# Editing a minibinder against 4a-hydroxytetrahydrobiopterin dehydratase

The starting design was a 64-residue minibinder that lay along an exposed strand of its target, 4a-hydroxytetrahydrobiopterin dehydratase from Alphaproteobacteria. Nothing was assayed: all structures and effects on binding were computed predictions.

Target sequence: MDPICEACLETADPADQKDIDAFTASSKEWMLVVEDNTPKLTKVYKFANFEEAQDYTNKVSRLAEDVGHHPVIVLQWGSVQVTWWSHKIKNIHPLDLILAERCDLAYAETKQIQV

Starting binder sequence: RNPFTIERALEIARELARRLRSRSGRPYFAFARKRPGRPPEVIIVGDDDDPEEALAEARRLAEQ

This is the structural model for those sequences.
Amino acid sequence: MDPICEACLETADPADQKDIDAFTASSKEWMLVVEDNTPKLTKVYKFANFEEAQDYTNKVSRLAEDVGHHPVIVLQWGSVQVTWWSHKIKNIHPLDLILAERCDLAYAETKQIQV
Amino acid sequence: RNPFTIERALEIARELARRLRSRSGRPYFAFARKRPGRPPEVIIVGDDDDPEEALAEARRLAEQ
């Protein structure tokens, strides 16, 4: 049985503010912003070129499809901005925090360079 | 360096729109945006099995 996107339900409960604050405190490049009375989590990832940025965009799209919940992605030469929130509740859901962390893991995979 | 023009962004947006699909099989909204004094952007909005809401978000972003 495939997992259900709990963030996609109209009855979903938003994340507790303490959890959002803890996440942004530990993951300092993630920012909490409010747009049209809707809190959202956003981060800009930087890359050496467009090909790396596009590869990362593909990984984020796959993460989103695996769960059935999608961010807004802004792809530029050398950067990708990823913004997570839940449209149905117009707020941040705990799944958004989980997916933001997975985006960080995918970034590490994309930047995987032998040291 | 590889140049990144609005024409290149449009090509990439078209490719992503063709290739990406939601779980329901509907296409993503992908488009290019160029604002004065800013580099070209490719914007991707996925469908949480609610295409009307995804389209509304895409329109909002295109107006920025």
């Amino acid at each position: 049985m495939d997992p259900i996107c709990e963030a996609c339900l109209e009855t979903a409960d938003p994340a507790d503010q303490k959890d959002i604050d803890a996440f942004t405190a530990s993951s300092k490049e993630w920012m909490l912003v409010v747009e049209d009375n809707t809190p959202k989590l956003t981060k800009v990832y930087k890359f050496a070129n467009f090909e790396e940025a596009q590869d990362y965009t593909n990984k984020v799209s796959r993460l989103a499809e695996d769960v059935g919940h999608h961010p807004v992605i802004v792809l530029q030469w050398g950067s990708v901005q990823v913004t997570w929130w839940s449209h149905k509740i117009k707020n941040i859901h705990p799944l958004d925090l989980i997916l933001a962390e997975r985006c960080d893991l995918a970034y590490a995979e994309t930047k995987q360079i032998q040291v | 360096r590889n140049p990144f023009t609005i024409e290149r962004a449009l090509e990439i947006a078209r490719e992503l729109a063709r290739r990406l699909r939601s779980r329901s099989g509907r296409p993503y909204f992908a488009f290019a945006r160029k604002r004065p004094g800013r580099p070209p952007e490719v914007i991707i909005v996925g469908d949480d099995d609610d295409p009307e809401e995804a389209l509304a978000e895409a329109r909002r972003l295109a107006e920025q």

In the binder's second strand, Val42 and Ile44 formed backbone hydrogen bonds with target Leu75 and Ile73. The following loop placed binder Asp48 against target His69 and His70. On either side, the binder's first helix met target Phe50, Ser61 and Glu65, and its second helix covered target Val72, Trp85 and His87.

## The second strand and its following loop

The first variant combined N2G and G46D, at loop positions that had grazed target Trp77 (Asn2) and target His70 and Pro71 (Gly46). It ranked far below the start, which remained the working design. No reliable bound arrangement emerged, so contacts could not explain the loss.

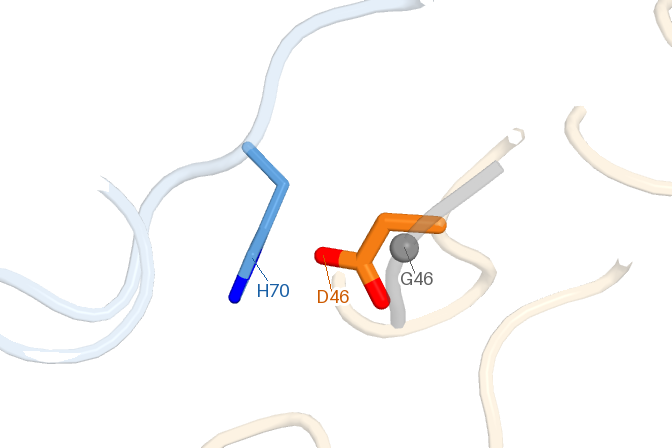
G46D is shown near target His70, with the old side chain in gray, the new one in orange and target residues in blue. In every panel, a dashed line is a polar contact in that particular model; some don't hold up in repeat predictions, and the text doesn't count them.

R23K, D48K, E57D and L61S came next. Binder Arg23 had made a backbone hydrogen bond to target Glu65, Asp48 had engaged target Cys8, His69 and His70, and Glu57 and Leu61 had covered target Val72, with Glu57 also reaching Trp85. Predicted binding was much weaker, and the binder's placement became uncertain. Charge reversal at Asp48 was a plausible contributor, though it was not isolated.

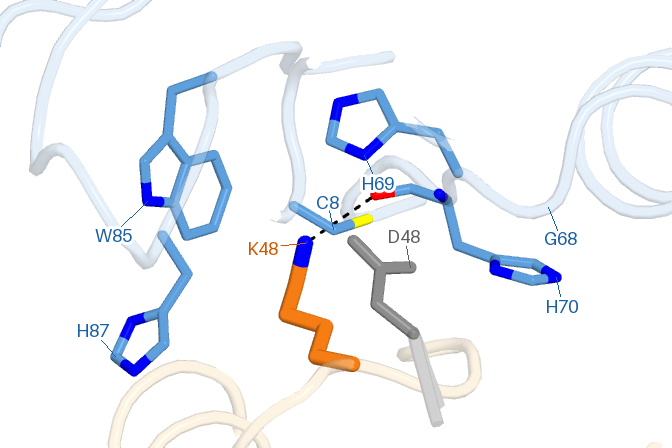
D48K is shown with target Cys8, His69, His70, Trp85 and His87.

V45F enlarged a strand residue that had only brushed target Val72. The variant underperformed the working design in silico. The ring rested against Val72, but binder Leu61 lost its own contact there, and binder Asp50 lost its salt bridge to target Lys88. The added bulk probably displaced neighboring parts of the binder.

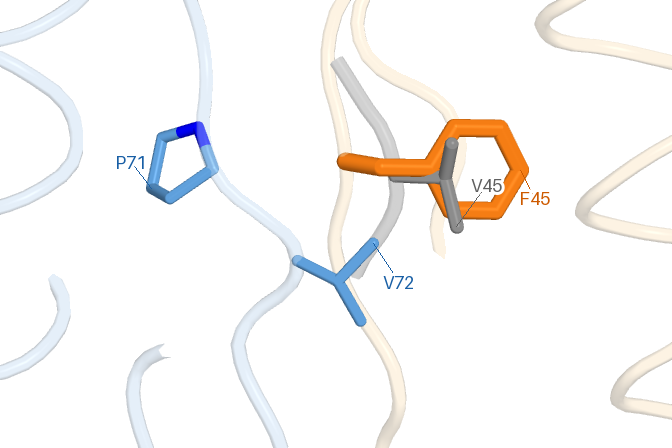
V45F is shown beside target Pro71 and Val72.

G46A added a methyl group where glycine had skimmed target His70 and Pro71. The modelled interaction got weaker. Alanine nevertheless contacted His70, and binder Ser24 and Arg26 engaged target Glu65, although binder Arg23 approached the like-charged target Arg62. Glycine permits backbone angles that other residues disfavor, and this loop may have needed them.

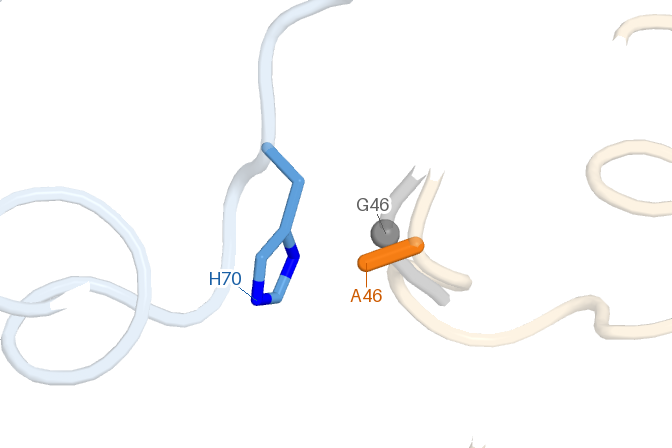
G46A is shown next to target His70.

D48E lengthened the acidic residue that had touched target Cys8 and hydrogen-bonded to target His69 and His70. This variant ranked far lower. Glutamate kept the Cys8 and His69 contacts but lost the bonds to the side chain and backbone of His70. Binder Asp50 and Leu61 also lost their partners. With charge unchanged, the site appeared to need aspartate's shorter reach.

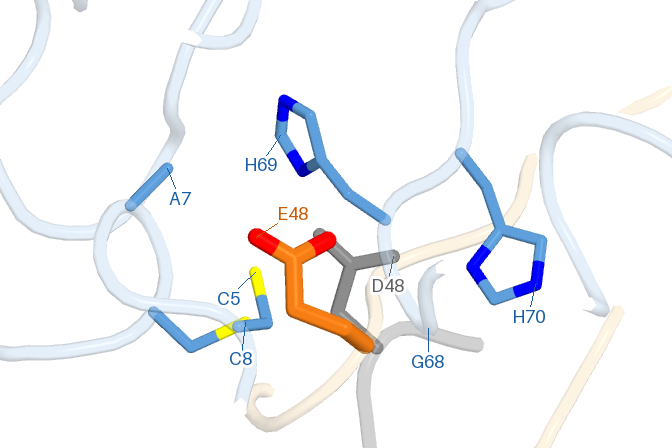
D48E is shown among target Cys5, Cys8, His69 and His70.

F4M, R19L, G46H and D47H were applied together. Binder Phe4 had rested against target Phe50, Gln76 and Trp77, Arg19 had grazed target Asn58, and Gly46 and Asp47 had bordered target His70. The variant underperformed by a wide margin in silico and gave no dependable complex. Losing Gly46 may have contributed.

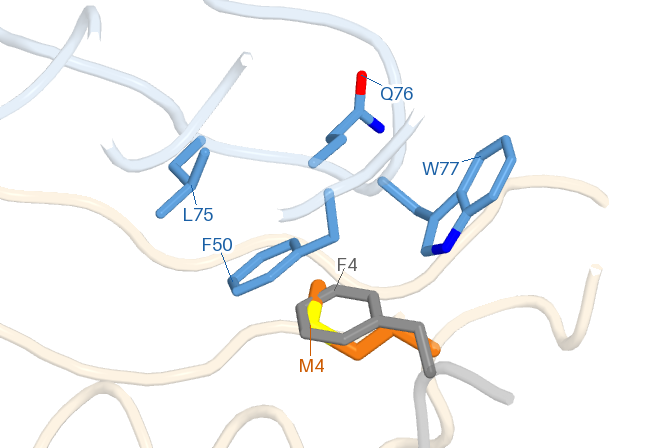
F4M is shown with target Phe50, Leu75, Gln76 and Trp77.

Another variant carried L20E, I44T, V45N and D47N. Binder Leu20 had contacted target Ser61, Ile44 had paired with target Ile73, and Val45 and Asp47 had lightly met target Val72 and His70, respectively. Predicted binding was weaker. Thr44 preserved the pairing and Asn47 reached target His87, but Glu20 sat near target Glu65, and binder Tyr28 and Asp50 lost polar bonds. Repulsion between the glutamates was one possible cause.

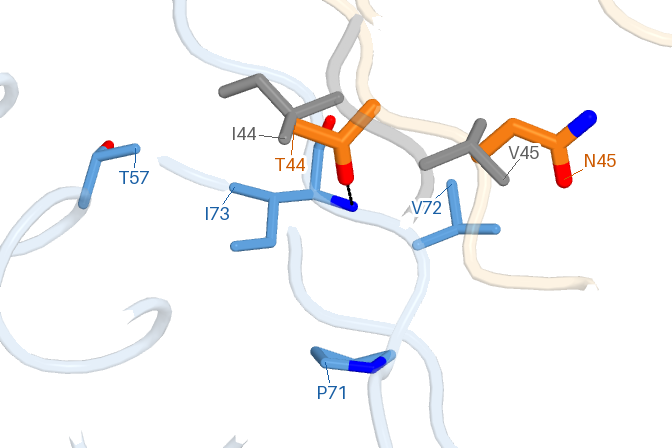
I44T and V45N are shown with target Thr57, Pro71, Val72 and Ile73.

V42I and G46Y altered the valine paired with target Leu75 and the glycine beside target His70 and Pro71. The pair ranked lower. Ile42 reached target Phe50, while Tyr46 hydrogen-bonded to target Ser61 and lay against His70, Pro71 and Ile73. Binder Tyr28, however, lost its hold on His70, suggesting that the new contacts came at the expense of existing ones.

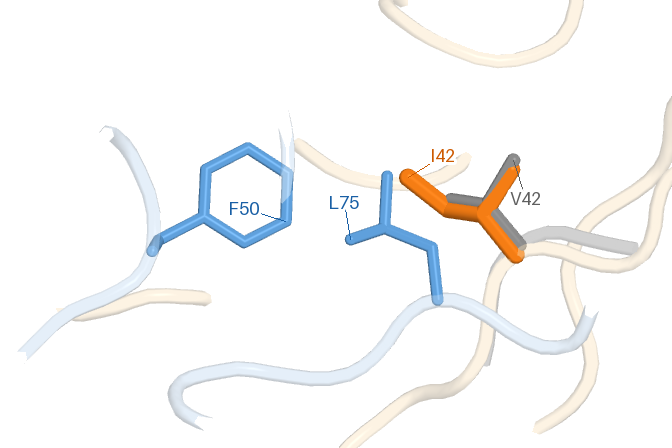
V42I is shown beside target Phe50 and Leu75.

E41R reversed the charge of a strand residue that had lain across target Val74 and Gln76, hydrogen-bonding to the latter. The modelled interaction became much weaker, and the binder could not be placed reliably. Because the edit stood alone, it pointed to a need for glutamate's charge or shape here.

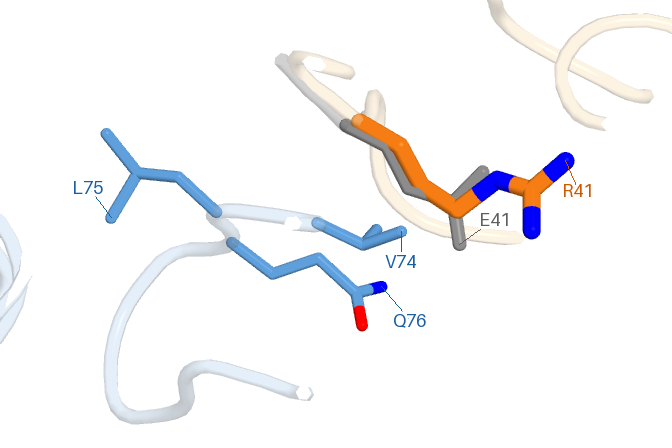
E41R is shown with target Val74, Leu75 and Gln76.

## The N-terminal loop, first helix and adjoining strand

I12T changed a first-helix residue resting on target Phe50, and P39Q changed a loop residue at the edge of target Gln76. This variant outperformed the start in silico and became the working design. Thr12 still met Phe50, and Gln39 brushed Gln76 and Trp77. Binder Ser24 gained contact with target Glu65, while binder Arg23 neared target Arg62 and binder Glu41 lost its hydrogen bond to Gln76. These mixed shifts did not clearly explain the gain.

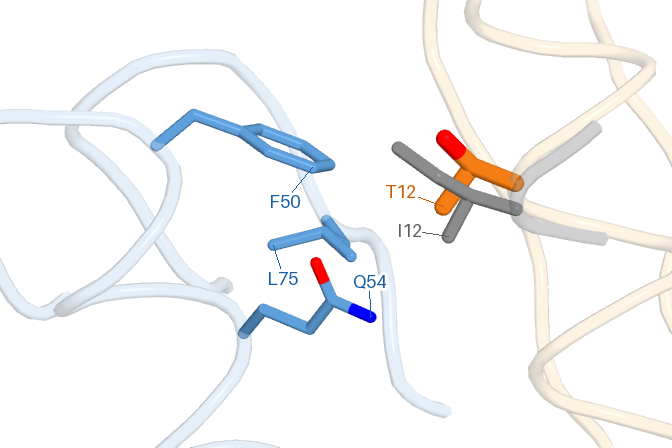
I12T is shown with target Phe50, Gln54 and Leu75.

S24G, E41H, I44L and D50E followed. The original residues had engaged, in order, target Glu65, the Val74 and Gln76 pair, Ile73 and Lys88. Predicted binding was far weaker than for the new working design, with no trustworthy placement. The earlier E41R result made the loss of Glu41 a likely contributor.

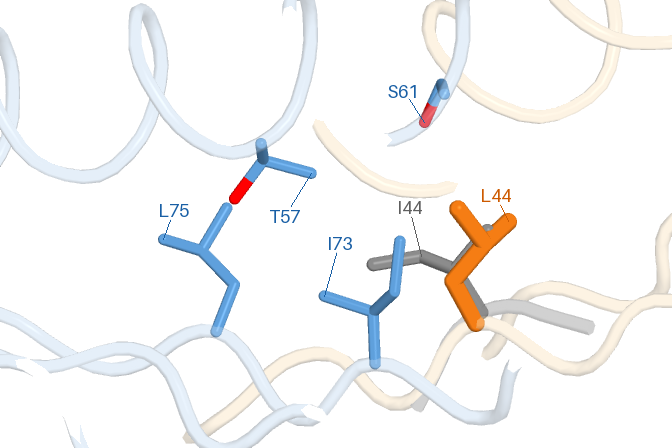
I44L is shown among target Thr57, Ser61, Ile73 and Leu75.

P3S, F4M, R8E and E15R changed the N-terminal loop and first helix. Of the original residues, only Phe4 had made consistent contact, with target Phe50 and Trp77. The variant ranked higher, and all four edits were carried forward. Met4 kept the Phe50 contact, Arg15 hydrogen-bonded to target Gln54, and binder Asn2 and Ile43 settled against target Trp77 and Val74. The N-terminal region may have fitted more comfortably, but no single edit could be credited.

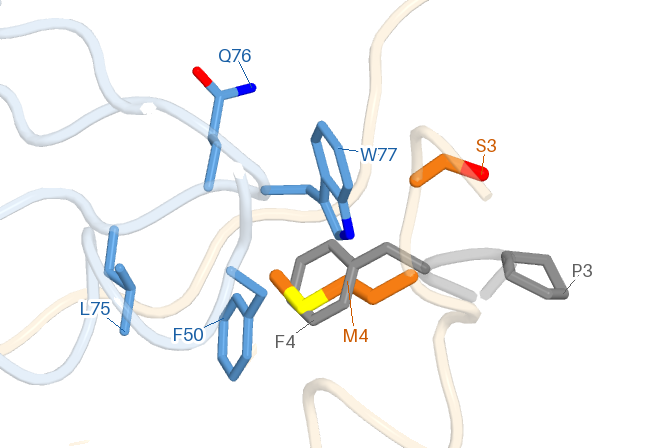
F4M and P3S are shown with target Phe50, Leu75, Gln76 and Trp77.

R23K and E41L replaced the arginine near target Arg62 and the glutamate lying across target Val74 and Gln76. The modelled interaction weakened sharply. Lys23 made no lasting contact and Leu41 kept both neighbors, but binder Asp47 lost a backbone hydrogen bond to target His70, and binder Asp48 fitted less closely against target Cys8 and His69. Nonpolar contact at binder position 41 may not have been enough.

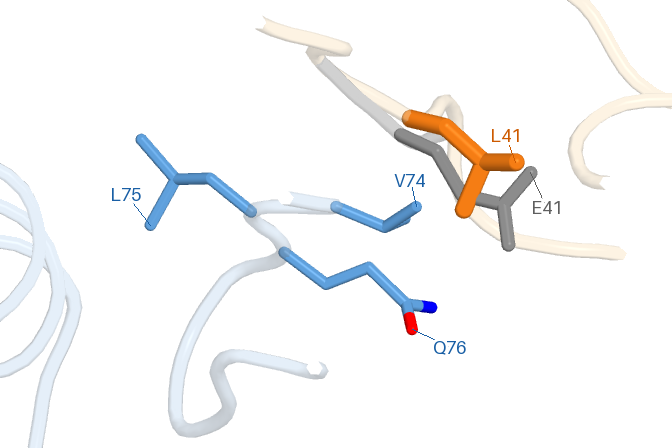
E41L is shown beside target Val74, Leu75 and Gln76.

L10S put a small polar residue at a first-helix position that had no persistent target contact. Predicted binding was stronger, and the edit joined the working design. Ser10 also stayed off the target, so contacts offered no explanation. An indirect effect on the binder's fold was possible.

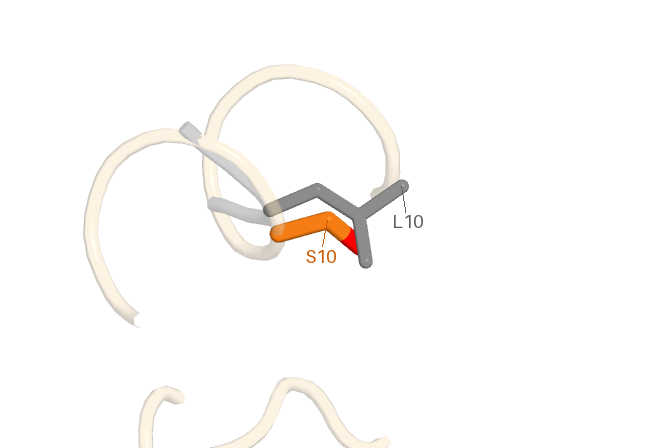
L10S is shown with no target residue close enough to draw.

L20Y introduced an aromatic ring where leucine now only grazed target Ser61. The variant ranked about level with the working design and was not retained. Tyr20 hydrogen-bonded to the side chain and backbone of target Asn58 and leaned on Ser61, while binder Ile44 lost its close fit with target Ile73. The gains and the loss may have cancelled.

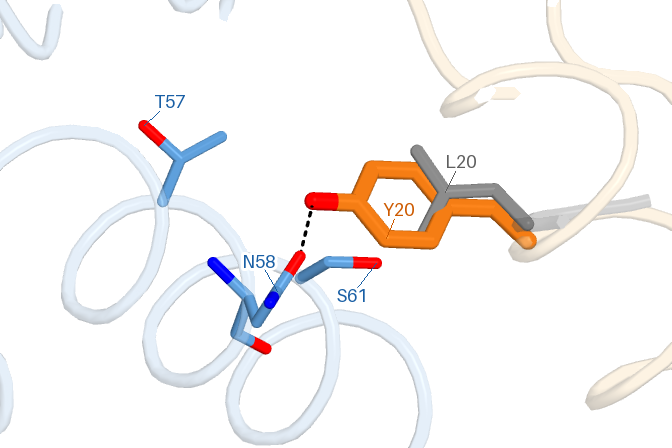
L20Y is shown with target Thr57, Asn58 and Ser61.

## The strand pairing and the target's histidine loop

E41I and I44E exchanged acidic and nonpolar side chains along the strand, where Glu41 had met target Val74 and Gln76 and Ile44 had paired with target Ile73. The variant ranked far lower and had no well-defined bound position. Removing the native charge, placing a carboxylate against nonpolar Ile73, or both could have been responsible.

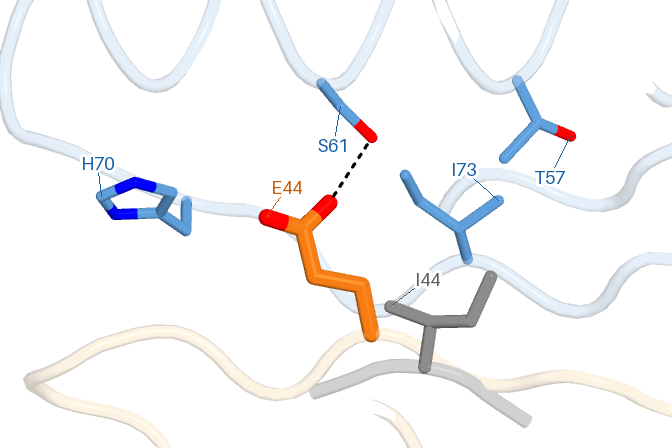
I44E is shown among target Thr57, Ser61, His70 and Ile73.

G46A was then applied to the updated working design, in which glycine still skimmed target His70 and Pro71. It underperformed in silico, as before. Both Ala46 and binder Arg26 contacted His70, which again suggested that extra contact did not repay the loss of glycine's backbone freedom.

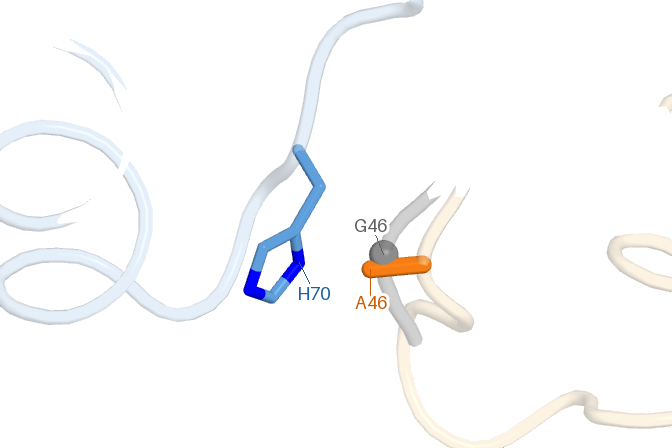
G46A is shown beside target His70.

R1Q, R23Y, E41Q and E57T were combined. Binder Arg1 had brushed target Trp77, Arg23 had sat near target Arg62, Glu41 had met target Val74 and Gln76, and Glu57 had rested on target Trp85. Predicted binding was much weaker. Gln1 made a backbone hydrogen bond to Trp77, Tyr23 grazed Arg62, Gln41 hydrogen-bonded to Gln76 and Thr57 kept its contact, but binder Asp48 left target Cys8. Losing the charge at binder position 41 was a possible cause, consistent with the other edits there.

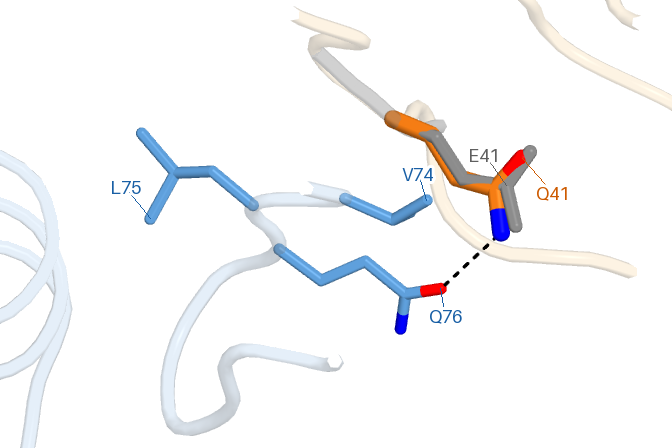
E41Q is shown with target Val74, Leu75 and Gln76.

Q39N, G46L, D47L and D48Y altered the loops flanking the strand. Binder Gln39 had bordered target Gln76, Gly46 had skimmed target His70 and Pro71, Asp47 had made a backbone hydrogen bond to His70, and Asp48 had held target Cys8, His69 and His70. The modelled interaction got far weaker. Leu46 lay against His70 and Pro71, but Leu47 lost the backbone bond and Tyr48 made no stable contact. Dismantling this loop's polar network was the likeliest explanation.

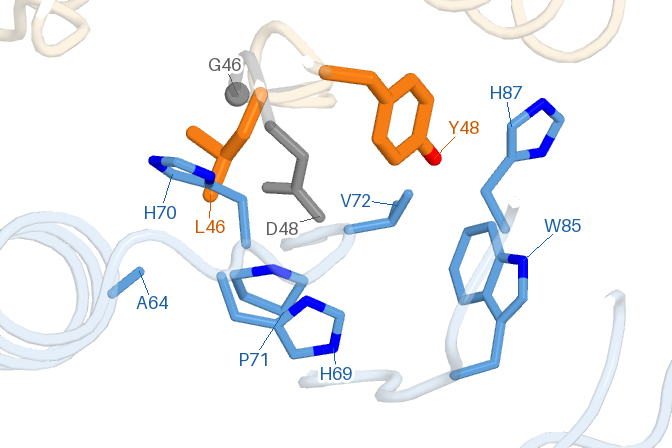
D48Y and G46L are shown with target His69, His70, Pro71, Trp85 and His87.

## The interface as a whole

The best design carried P3S, F4M, R8E, L10S, I12T, E15R and P39Q, and it ranked far higher than the start.

Final binder sequence: RNSMTIEEASETARRLARRLRSRSGRPYFAFARKRPGRQPEVIIVGDDDDPEEALAEARRLAEQ

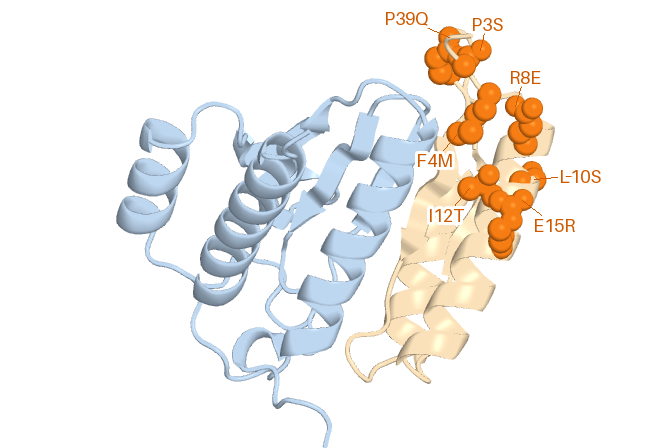
The final complex is shown with the target in pale blue, the binder in pale orange and side chains that differ from the start as orange spheres.

The predictions favored a binder strand paired with target Ile73 and Leu75, with nonpolar side chains at Val42, Ile43 and Ile44 and a compact valine at position 45. They also favored binder Glu41, although no salt bridge explained that preference. In the following loop, they favored Gly46, probably for its backbone freedom, and the short carboxylate of Asp48 bonded to target His69 and His70.

Around this core, the best design kept binder Tyr28 against target Glu65 and His70, binder Asp50 paired with target Lys88, and the second helix over target Val72, Trp85 and His87. Target Phe50 accepted methionine and threonine at binder positions 4 and 12. All retained edits lay outside the paired strand and its following loop.

The predictions disfavored replacing binder Glu41, Gly46 or Asp48 and enlarging Val45. Less certainly, because the edits came in groups, they also disfavored acidic residues facing target Glu65 or Ile73. Added contacts were a poor guide to predicted binding, especially when they displaced existing ones.